Q: The target is a helix-turn-helix domain protein from Bacillales: MNYSKLRGLRVSRKISLQEMADAIGLKTAGGYLRIETGENKLDAKHLPVIAKMFDIDLNDLTREIFFEDKVEQCSNKSYHSA

The starting binder is a nanobody, numbered sequentially along its chain: QVQLQESGGGLVQAGGSLRLSCAASAASSSLQLMGWYRQAPGKERAAAAAASIGGKLYAADSVKGRFTISRDNAKNTVYLQMNSLKPEDTAVYYCAAVRLSGTITMYWGQGTQVTVSS

Computed backbone of the complex, before any changes:
């Protein structure tokens, strides 16, 4: 699953992590952040709310997250040097 | 829990056509997306095309206009019609499906080889 797309959709719309957490009933921004990073599983019940927050169709959100349309590259993605 | 069975791969000359099929063992009504990924030699697996349960169709730019995806919900099956094939379309094609019921689950087929010779 491509959770990085979820982050891109949120950031481009200037929505904070806490706003997303509030919308789906999580207590903290960190709880939502772990969904975006893939550390926590995304519950399907949250997808309609997330689509509404992003003002996009649920089918399009699902495609954006789960079926990436870019040609695959052999290079590593960017790493955060710790 | 859900099994995906691909068929229709093979060897074809450039400019030719192939049709891939993928049947799901469970009712496709629980599968929000069904579609195809491909993995070319030396590349990461990439999405080629997808069809939502609601009838929305998606195709990657690299295959747009040449590949047509269709989905028969009554047969729990997705099809990929591949026309005007090029050697760069050579890859293992994997059927994939996304279930949106509780935890989100992605299912994969075993893959079918498509080889396009010049």

A: All structures and outcomes here are computed predictions, plausible but not verified by measurement.

Q: The first design makes the binder edits L33Y and S52Y. Leu33 in CDR1 rests against target Thr62, Arg63 and Phe67, and Ser52 in CDR2 touches target Asn59. Would the pair hurt how this binder sticks?

A: Yes, it's predicted to hurt, so both edits are dropped. No reliable bound arrangement emerges. Two added rings may crowd the interface, though neither can be blamed alone.

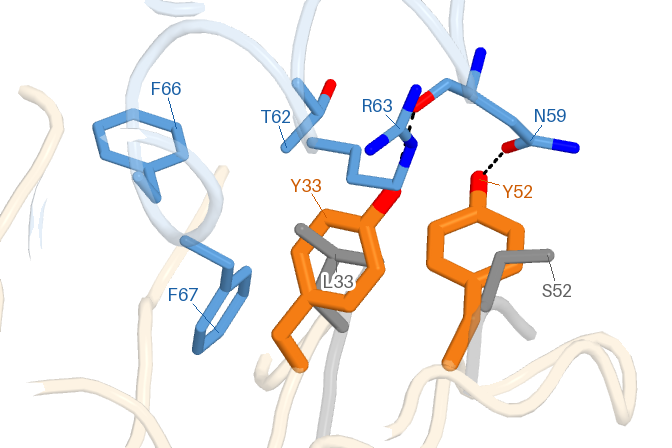
L33Y and S52Y near target Asn59, Thr62, Arg63 and Phe67, with old side chains gray, new ones orange and target residues blue. Only one of the repeated predictions is pictured each time, with dashes for its possible hydrogen bonds; a bond that most other predictions lack is treated as absent in the text.

Q: Gln32 in CDR1 hydrogen-bonds to target Asn59 and touches Thr62. Would you expect Q32Y to destabilise the complex?

A: No, stability likely stays about the same, and the starting design stands. Tyrosine keeps both contacts and reaches target Leu58, while binder Lys56 meets target Asn59, but these additions bring no clear benefit.

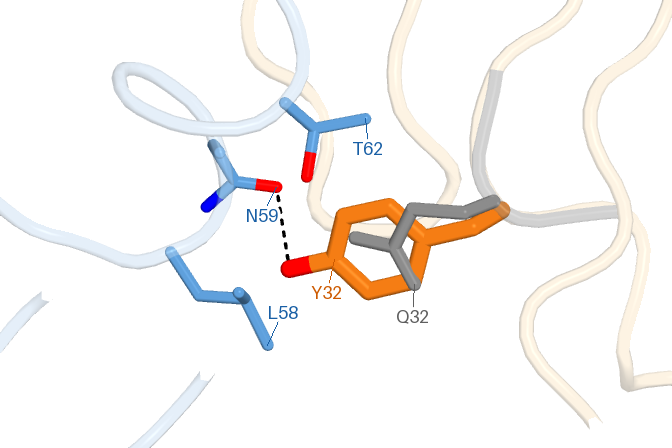
Q32Y beside target Leu58, Asn59 and Thr62.

Q: Next come G54T in CDR2, with T103W and I104V in CDR3. Gly54 and Thr103 have no lasting contacts, while Ile104 lies against target Met1, Leu42, Asp43, Ala44, Leu47 and Phe66. In the model, do these edits tighten or loosen the complex?

A: They tighten the modelled complex, making this the best design so far. Thr54 hydrogen-bonds to target Asn59, and Trp103 covers target Lys41, Leu42 and Asp43. Val104 gives up target Met1 and Asp43 but forms a backbone-to-backbone hydrogen bond with Leu42. Any of the three could contribute.

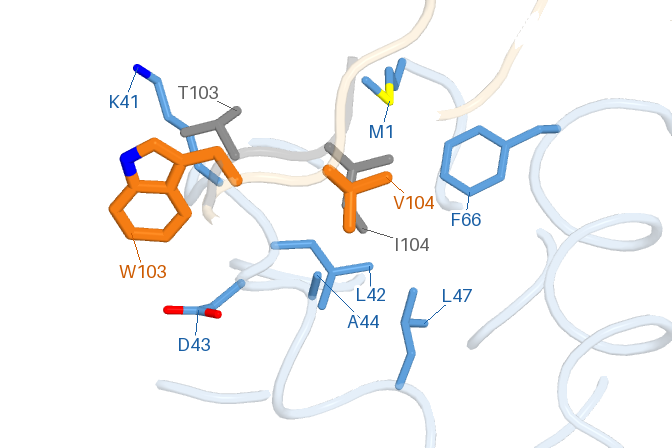
I104V and T103W among target Lys41, Leu42, Asp43, Ala44 and Phe66.

Q: In that design, Tyr58 in CDR2 hydrogen-bonds to the target backbone at Asn59 and Asp60 and to the Asp60 side chain, and leans on Arg63. Would Y58K hurt binding?

A: Yes, it's predicted to hurt, so Tyr58 stays. Lysine touches only target Phe67, and binder Ser52 loses its hydrogen bond to target Asn59. A flexible chain probably cannot replace a ring that holds a hydroxyl in place.

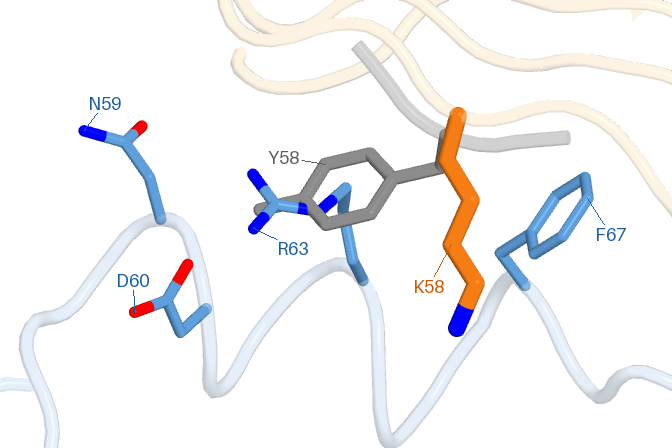
Y58K with target Asn59, Asp60, Arg63 and Phe67.

Q: In CDR3, Val98 touches target Thr62 and Phe66, Leu100 touches target Leu47, and Met106 touches target Met1, Phe66 and Phe67. Would you expect V98R, L100M and M106F to destabilise the complex?

A: Yes, it is likely much less stable, and none is kept. The model finds no dependable placement for the binder. Added charge or bulk on this hydrophobic patch could be responsible.

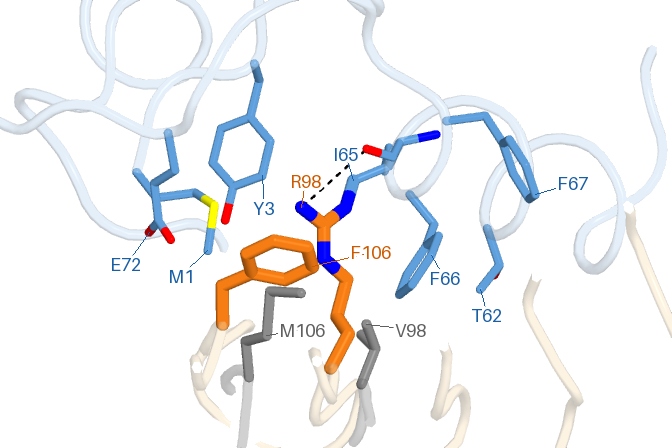
M106F and V98R near target Met1, Thr62, Phe66 and Phe67.

Q: Now take Q32F with T105S. Binder Gln32 still contacts target Asn59 and Thr62, and Thr105 in CDR3 only grazes target Met1. Does the modelled complex tighten or loosen?

A: It is predicted to tighten, and both edits carry forward. Phe32 loses the hydrogen bond but lies across target Leu58, Asn59 and Thr62, while Ser105 holds no regular contact. Covering that helix surface may help, but tyrosine made similar contacts without a gain, so the ring cannot take sole credit.

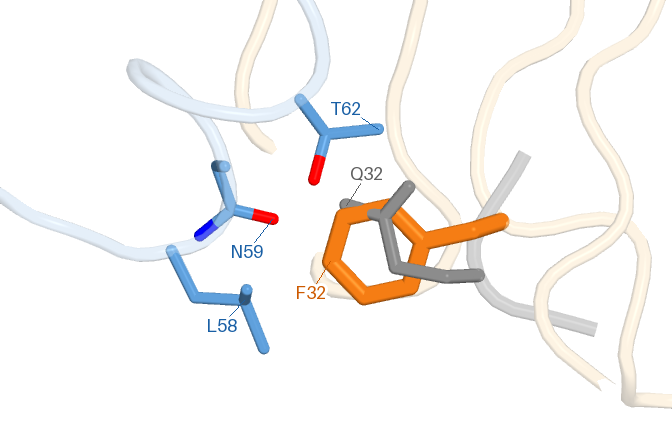
Q32F beside target Leu58, Asn59 and Thr62.

Q: Gly35 in CDR1 just brushes target Phe67. Would G35D hurt how the binder sticks?

A: Yes, it's predicted to hurt badly, so glycine stays. Asp35 forms a salt bridge with target Arg63 and presses on Phe67, but the binder shifts and its Phe32 loses all three contacts. The salt bridge probably cannot repay the cost of fitting a charged group beside a hydrophobic ring.

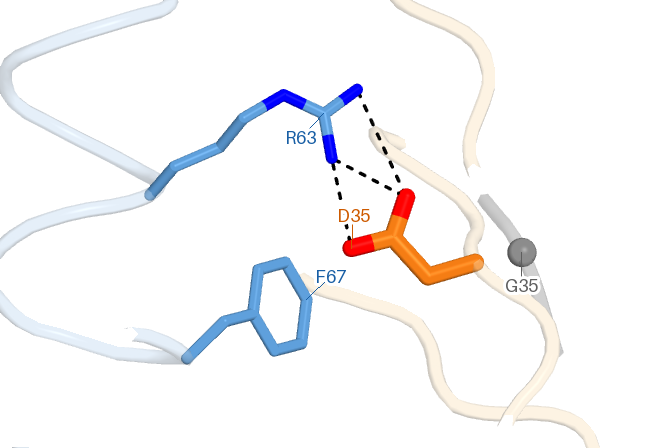
G35D near target Arg63 and Phe67, with the old binder laid onto the new pose.

Q: Suppose G35D comes with Y58T and G102D. Binder Gly35 is near target Phe67, Tyr58 contacts target Asn59, Asp60 and Arg63, and Gly102 in CDR3 shares a backbone hydrogen bond with target Ala44. Would you expect these to destabilise the complex?

A: Yes, it is likely greatly destabilised, and all three are discarded. There is no trustworthy arrangement to inspect. G35D is damaging alone, and the shares of the others are unclear.

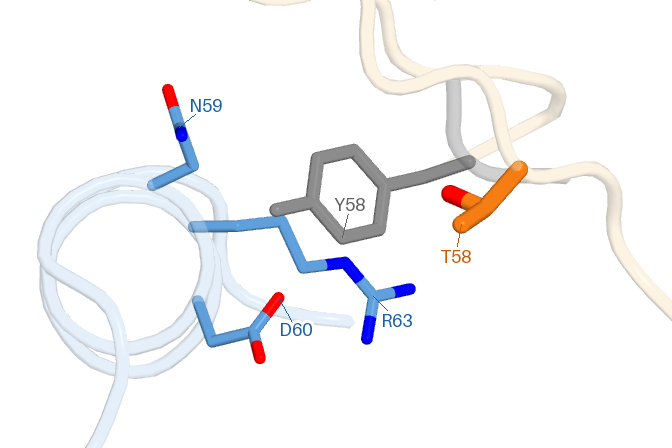
Y58T near target Asn59, Asp60 and Arg63, with the variant laid onto the earlier design's pose.

Q: What about Y58T alone, replacing the tyrosine that hydrogen-bonds to target Asn59 and Asp60? Does the model show a tighter or looser complex?

A: The modelled complex is far looser, so the edit is dropped. Thr58 touches only target Arg63, and binder Ser52 no longer rests on target Asn59. Threonine has a hydroxyl too, but is probably too short to reach tyrosine's partners.

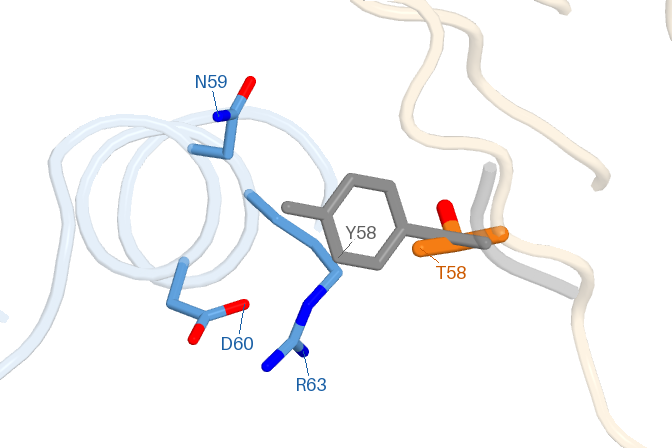
Y58T beside target Asn59, Asp60 and Arg63.

Q: Binder Ala50 in CDR2 touches target Phe67, Ser52 hydrogen-bonds to target Asn59, and Val98 sits on target Phe66. Would A50Y, S52G and V98E hurt binding?

A: Yes, they're predicted to hurt severely, and none carries forward. The binder's position becomes uncertain. Crowding at target Phe67, a lost hydroxyl and a charge against target Phe66 are all possible causes.

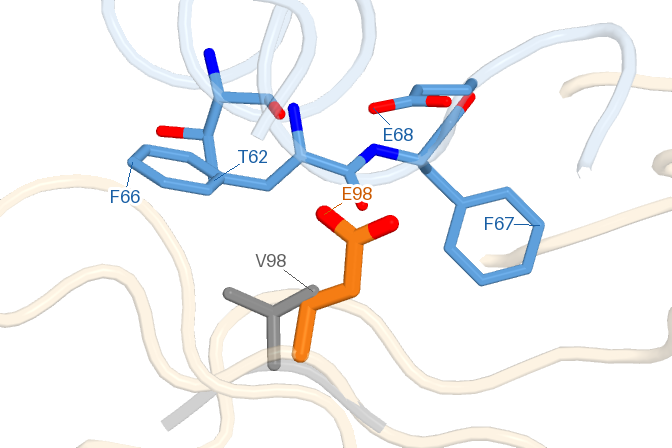
V98E near target Thr62, Phe66 and Phe67, with the variant laid onto the earlier design's pose.

Q: Binder Leu33 sits among target Thr62, Arg63 and Phe67. Would you expect L33I to destabilise the complex?

A: No, the complex is likely stabilised, and this becomes the best design so far. Ile33 touches the same three residues. Elsewhere, binder Lys56 gains a salt bridge with target Asp57, and binder Met106 meets target Phe66. Branching closer to the backbone may seat the binder better.

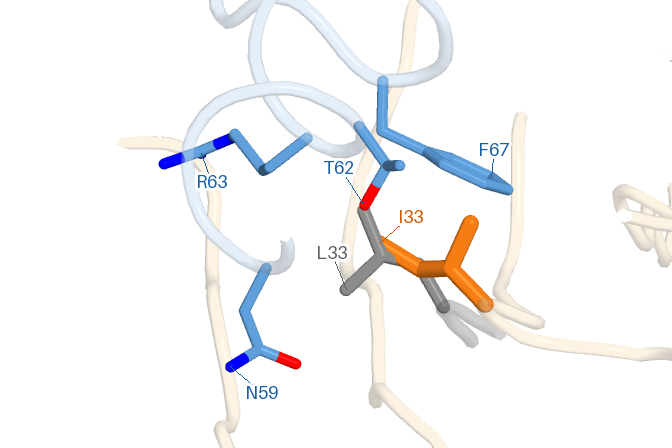
L33I among target Asn59, Thr62, Arg63 and Phe67.

Q: I33L and V104I restore two starting residues. Ile33 has those three contacts, while Val104 bonds to the backbone of target Leu42 and touches Leu42, Ala44 and Phe66. In the model, does the pair tighten or loosen the complex?

A: It loosens the modelled complex greatly, so Ile33 and Val104 stay. Leu33 keeps the same partners and Ile104 adds target Asp43 and Leu47, but binder Lys56 loses its bridge to target Asp57. Undoing L33I probably contributes, though the contacts don't explain so large a drop.

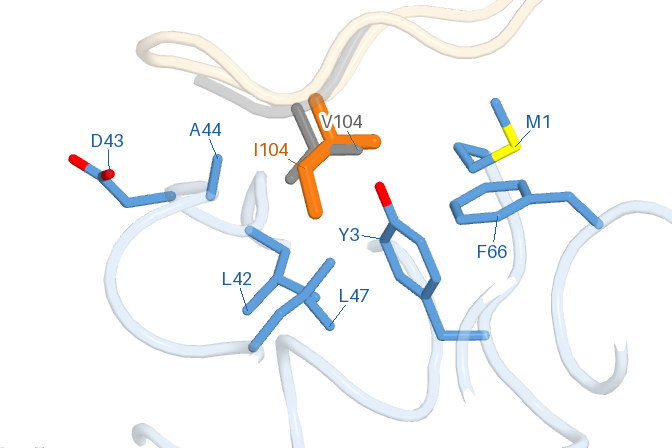
V104I among target Leu42, Asp43, Ala44, Leu47 and Phe66.

Q: Binder Phe32 covers target Leu58, Asn59 and Thr62, Gly35 skims target Phe67, and Ser52 bonds to target Asn59. Would F32A, G35D and S52R hurt how the binder sticks?

A: Yes, they're predicted to hurt a great deal, and are set aside. Ala32 loses steady contact, and Asp35 pairs with target Arg63. Arg52 reaches target Phe67 and Asp69 but lies near the similarly charged Arg63. The binder shifts, taking its Ala47 and Ala50 off target Phe67. The new polar contacts apparently cannot make up for the lost fit.

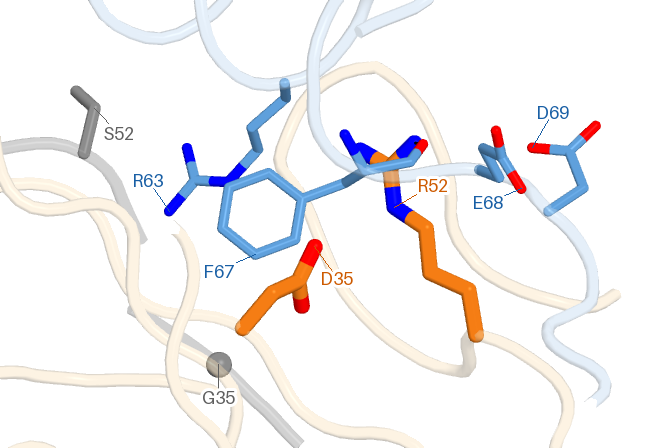
S52R and G35D near target Arg63, Phe67 and Asp69, with the old binder laid onto the new pose.

Q: Binder Ser52 bonds to target Asn59, and Ser105 hardly reaches target Met1. Would you expect S52E with S105L to destabilise the complex?

A: Yes, it is likely strongly destabilised, so both serines stay. Glu52 touches target Asn59 without the hydrogen bond, and Leu105 remains peripheral. The binder shifts, loosening the modelled CDR1 contacts with target Leu58, Asn59 and Arg63. Glutamate may be too long here, though its effect isn't isolated.

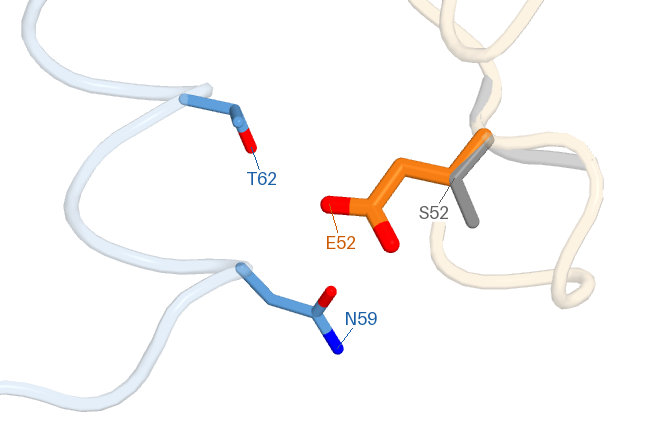
S52E near target Asn59 and Thr62, with the old binder laid onto the new pose.

Q: Y58N puts an amide where binder Tyr58 meets target Asn59, Asp60 and Arg63. Does it tighten or loosen the computed complex?

A: It loosens the computed complex sharply and isn't kept. Asn58 retains only target Arg63, and binder Ile33 and Ser52 each lose a contact. Being polar seems insufficient without tyrosine's reach.

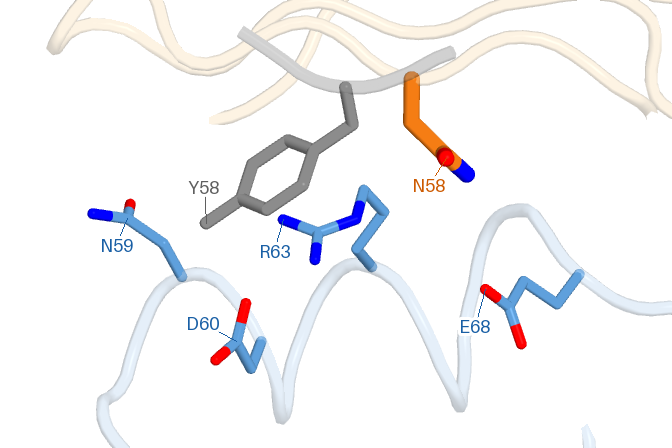
Y58N beside target Asn59, Asp60 and Arg63.

Q: Binder Ala50 touches target Phe67, and Tyr58 hydrogen-bonds to target Asn59 and Asp60. Would A50I with Y58F hurt binding?

A: Yes, a large loss is predicted, and both are dropped. Phe58 keeps target Arg63 but makes no hydrogen bonds, while Ile50 touches target Arg63 and Phe67. The binder moves and its Phe32 loses contact. The missing hydroxyl, the extra bulk or both could be responsible.

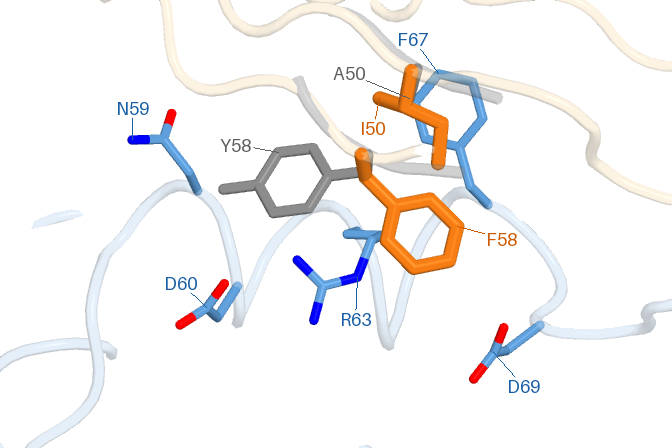
Y58F and A50I near target Asn59, Asp60, Arg63 and Phe67.

Q: Binder Tyr58 contacts both the target's acidic Asp60 and its basic Arg63, as well as Asn59. Would you expect Y58R to destabilise the complex?

A: Yes, it is likely far less stable, so tyrosine remains. Arg58 loses the hydrogen bonds and lies against target Arg63. Repulsion may add to the loss of bonding seen with other replacements here.

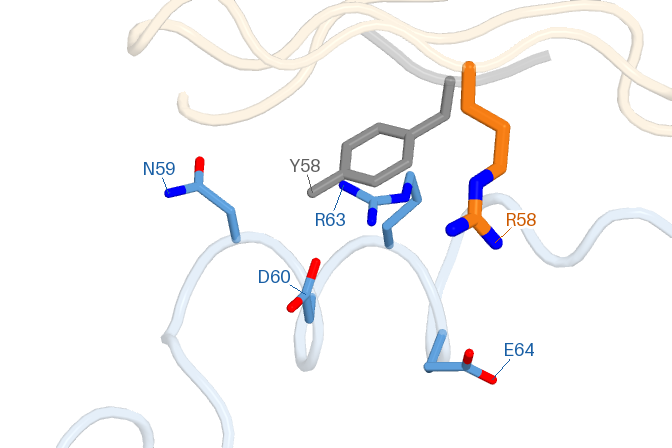
Y58R with target Asn59, Asp60, Arg63 and Glu64.

Q: Binder Trp103 lies over target Lys41, Leu42 and Asp43. In the model, does W103T tighten or loosen the complex?

A: Neither; the modelled complex is about as stable, and Trp103 is retained. Thr103 touches only target Lys41, so the ring's extra contacts seem dispensable. The earlier three-edit gain may therefore owe more to G54T or I104V.

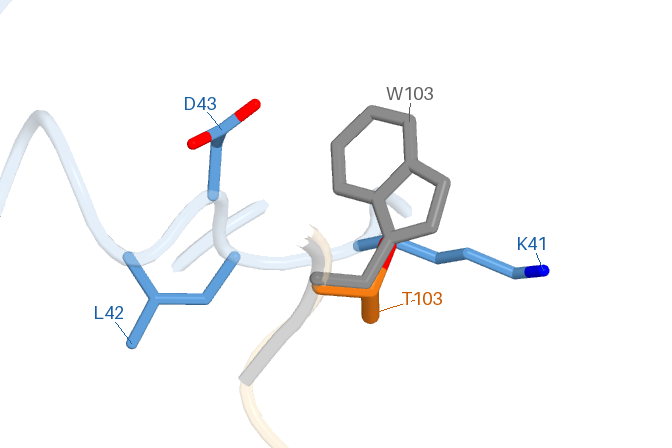
W103T beside target Lys41, Leu42 and Asp43.

Q: Which design is best overall?

A: It carries Q32F, L33I, G54T, T103W, I104V and T105S, has a confidently modelled interface, and is predicted to bind far better than the start: QVQLQESGGGLVQAGGSLRLSCAASAASSSLFIMGWYRQAPGKERAAAAAASITGKLYAADSVKGRFTISRDNAKNTVYLQMNSLKPEDTAVYYCAAVRLSGWVSMYWGQGTQVTVSS

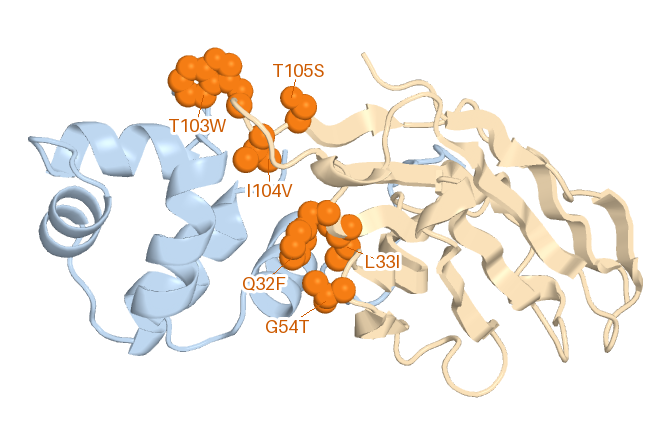
The whole final complex, with the target pale blue, the binder pale orange and side chains that differ from the start as orange spheres.

Q: What does this target want from a binder?

A: The predictions favor a close, uncharged fit around target Phe66 and Phe67, supplied by binder Ile33, Tyr37, Val98 and Met106, with alanines at 47, 50 and 96 and room left by Gly35. Around target Asp57, Asn59 and Asp60, they favor well-placed polar groups. Binder Tyr58 has the strongest support, alongside small hydroxyl side chains at 52 and 54 and the salt-bridging Lys56.

The favored design also lays Phe32 against target Leu58 and Thr62, and uses the backbones of Gly102 and Val104 to bond with target Ala44 and Leu42. Binder position 103 accepts either threonine or tryptophan.

The predictions argue against replacing binder Tyr58 or putting aspartate at 35. Less certainly, since those edits come in combinations, they discourage bulk at 50 and 52 and charge at 52 and 98. A new contact, even a salt bridge, is not expected to help if it displaces the surrounding fit.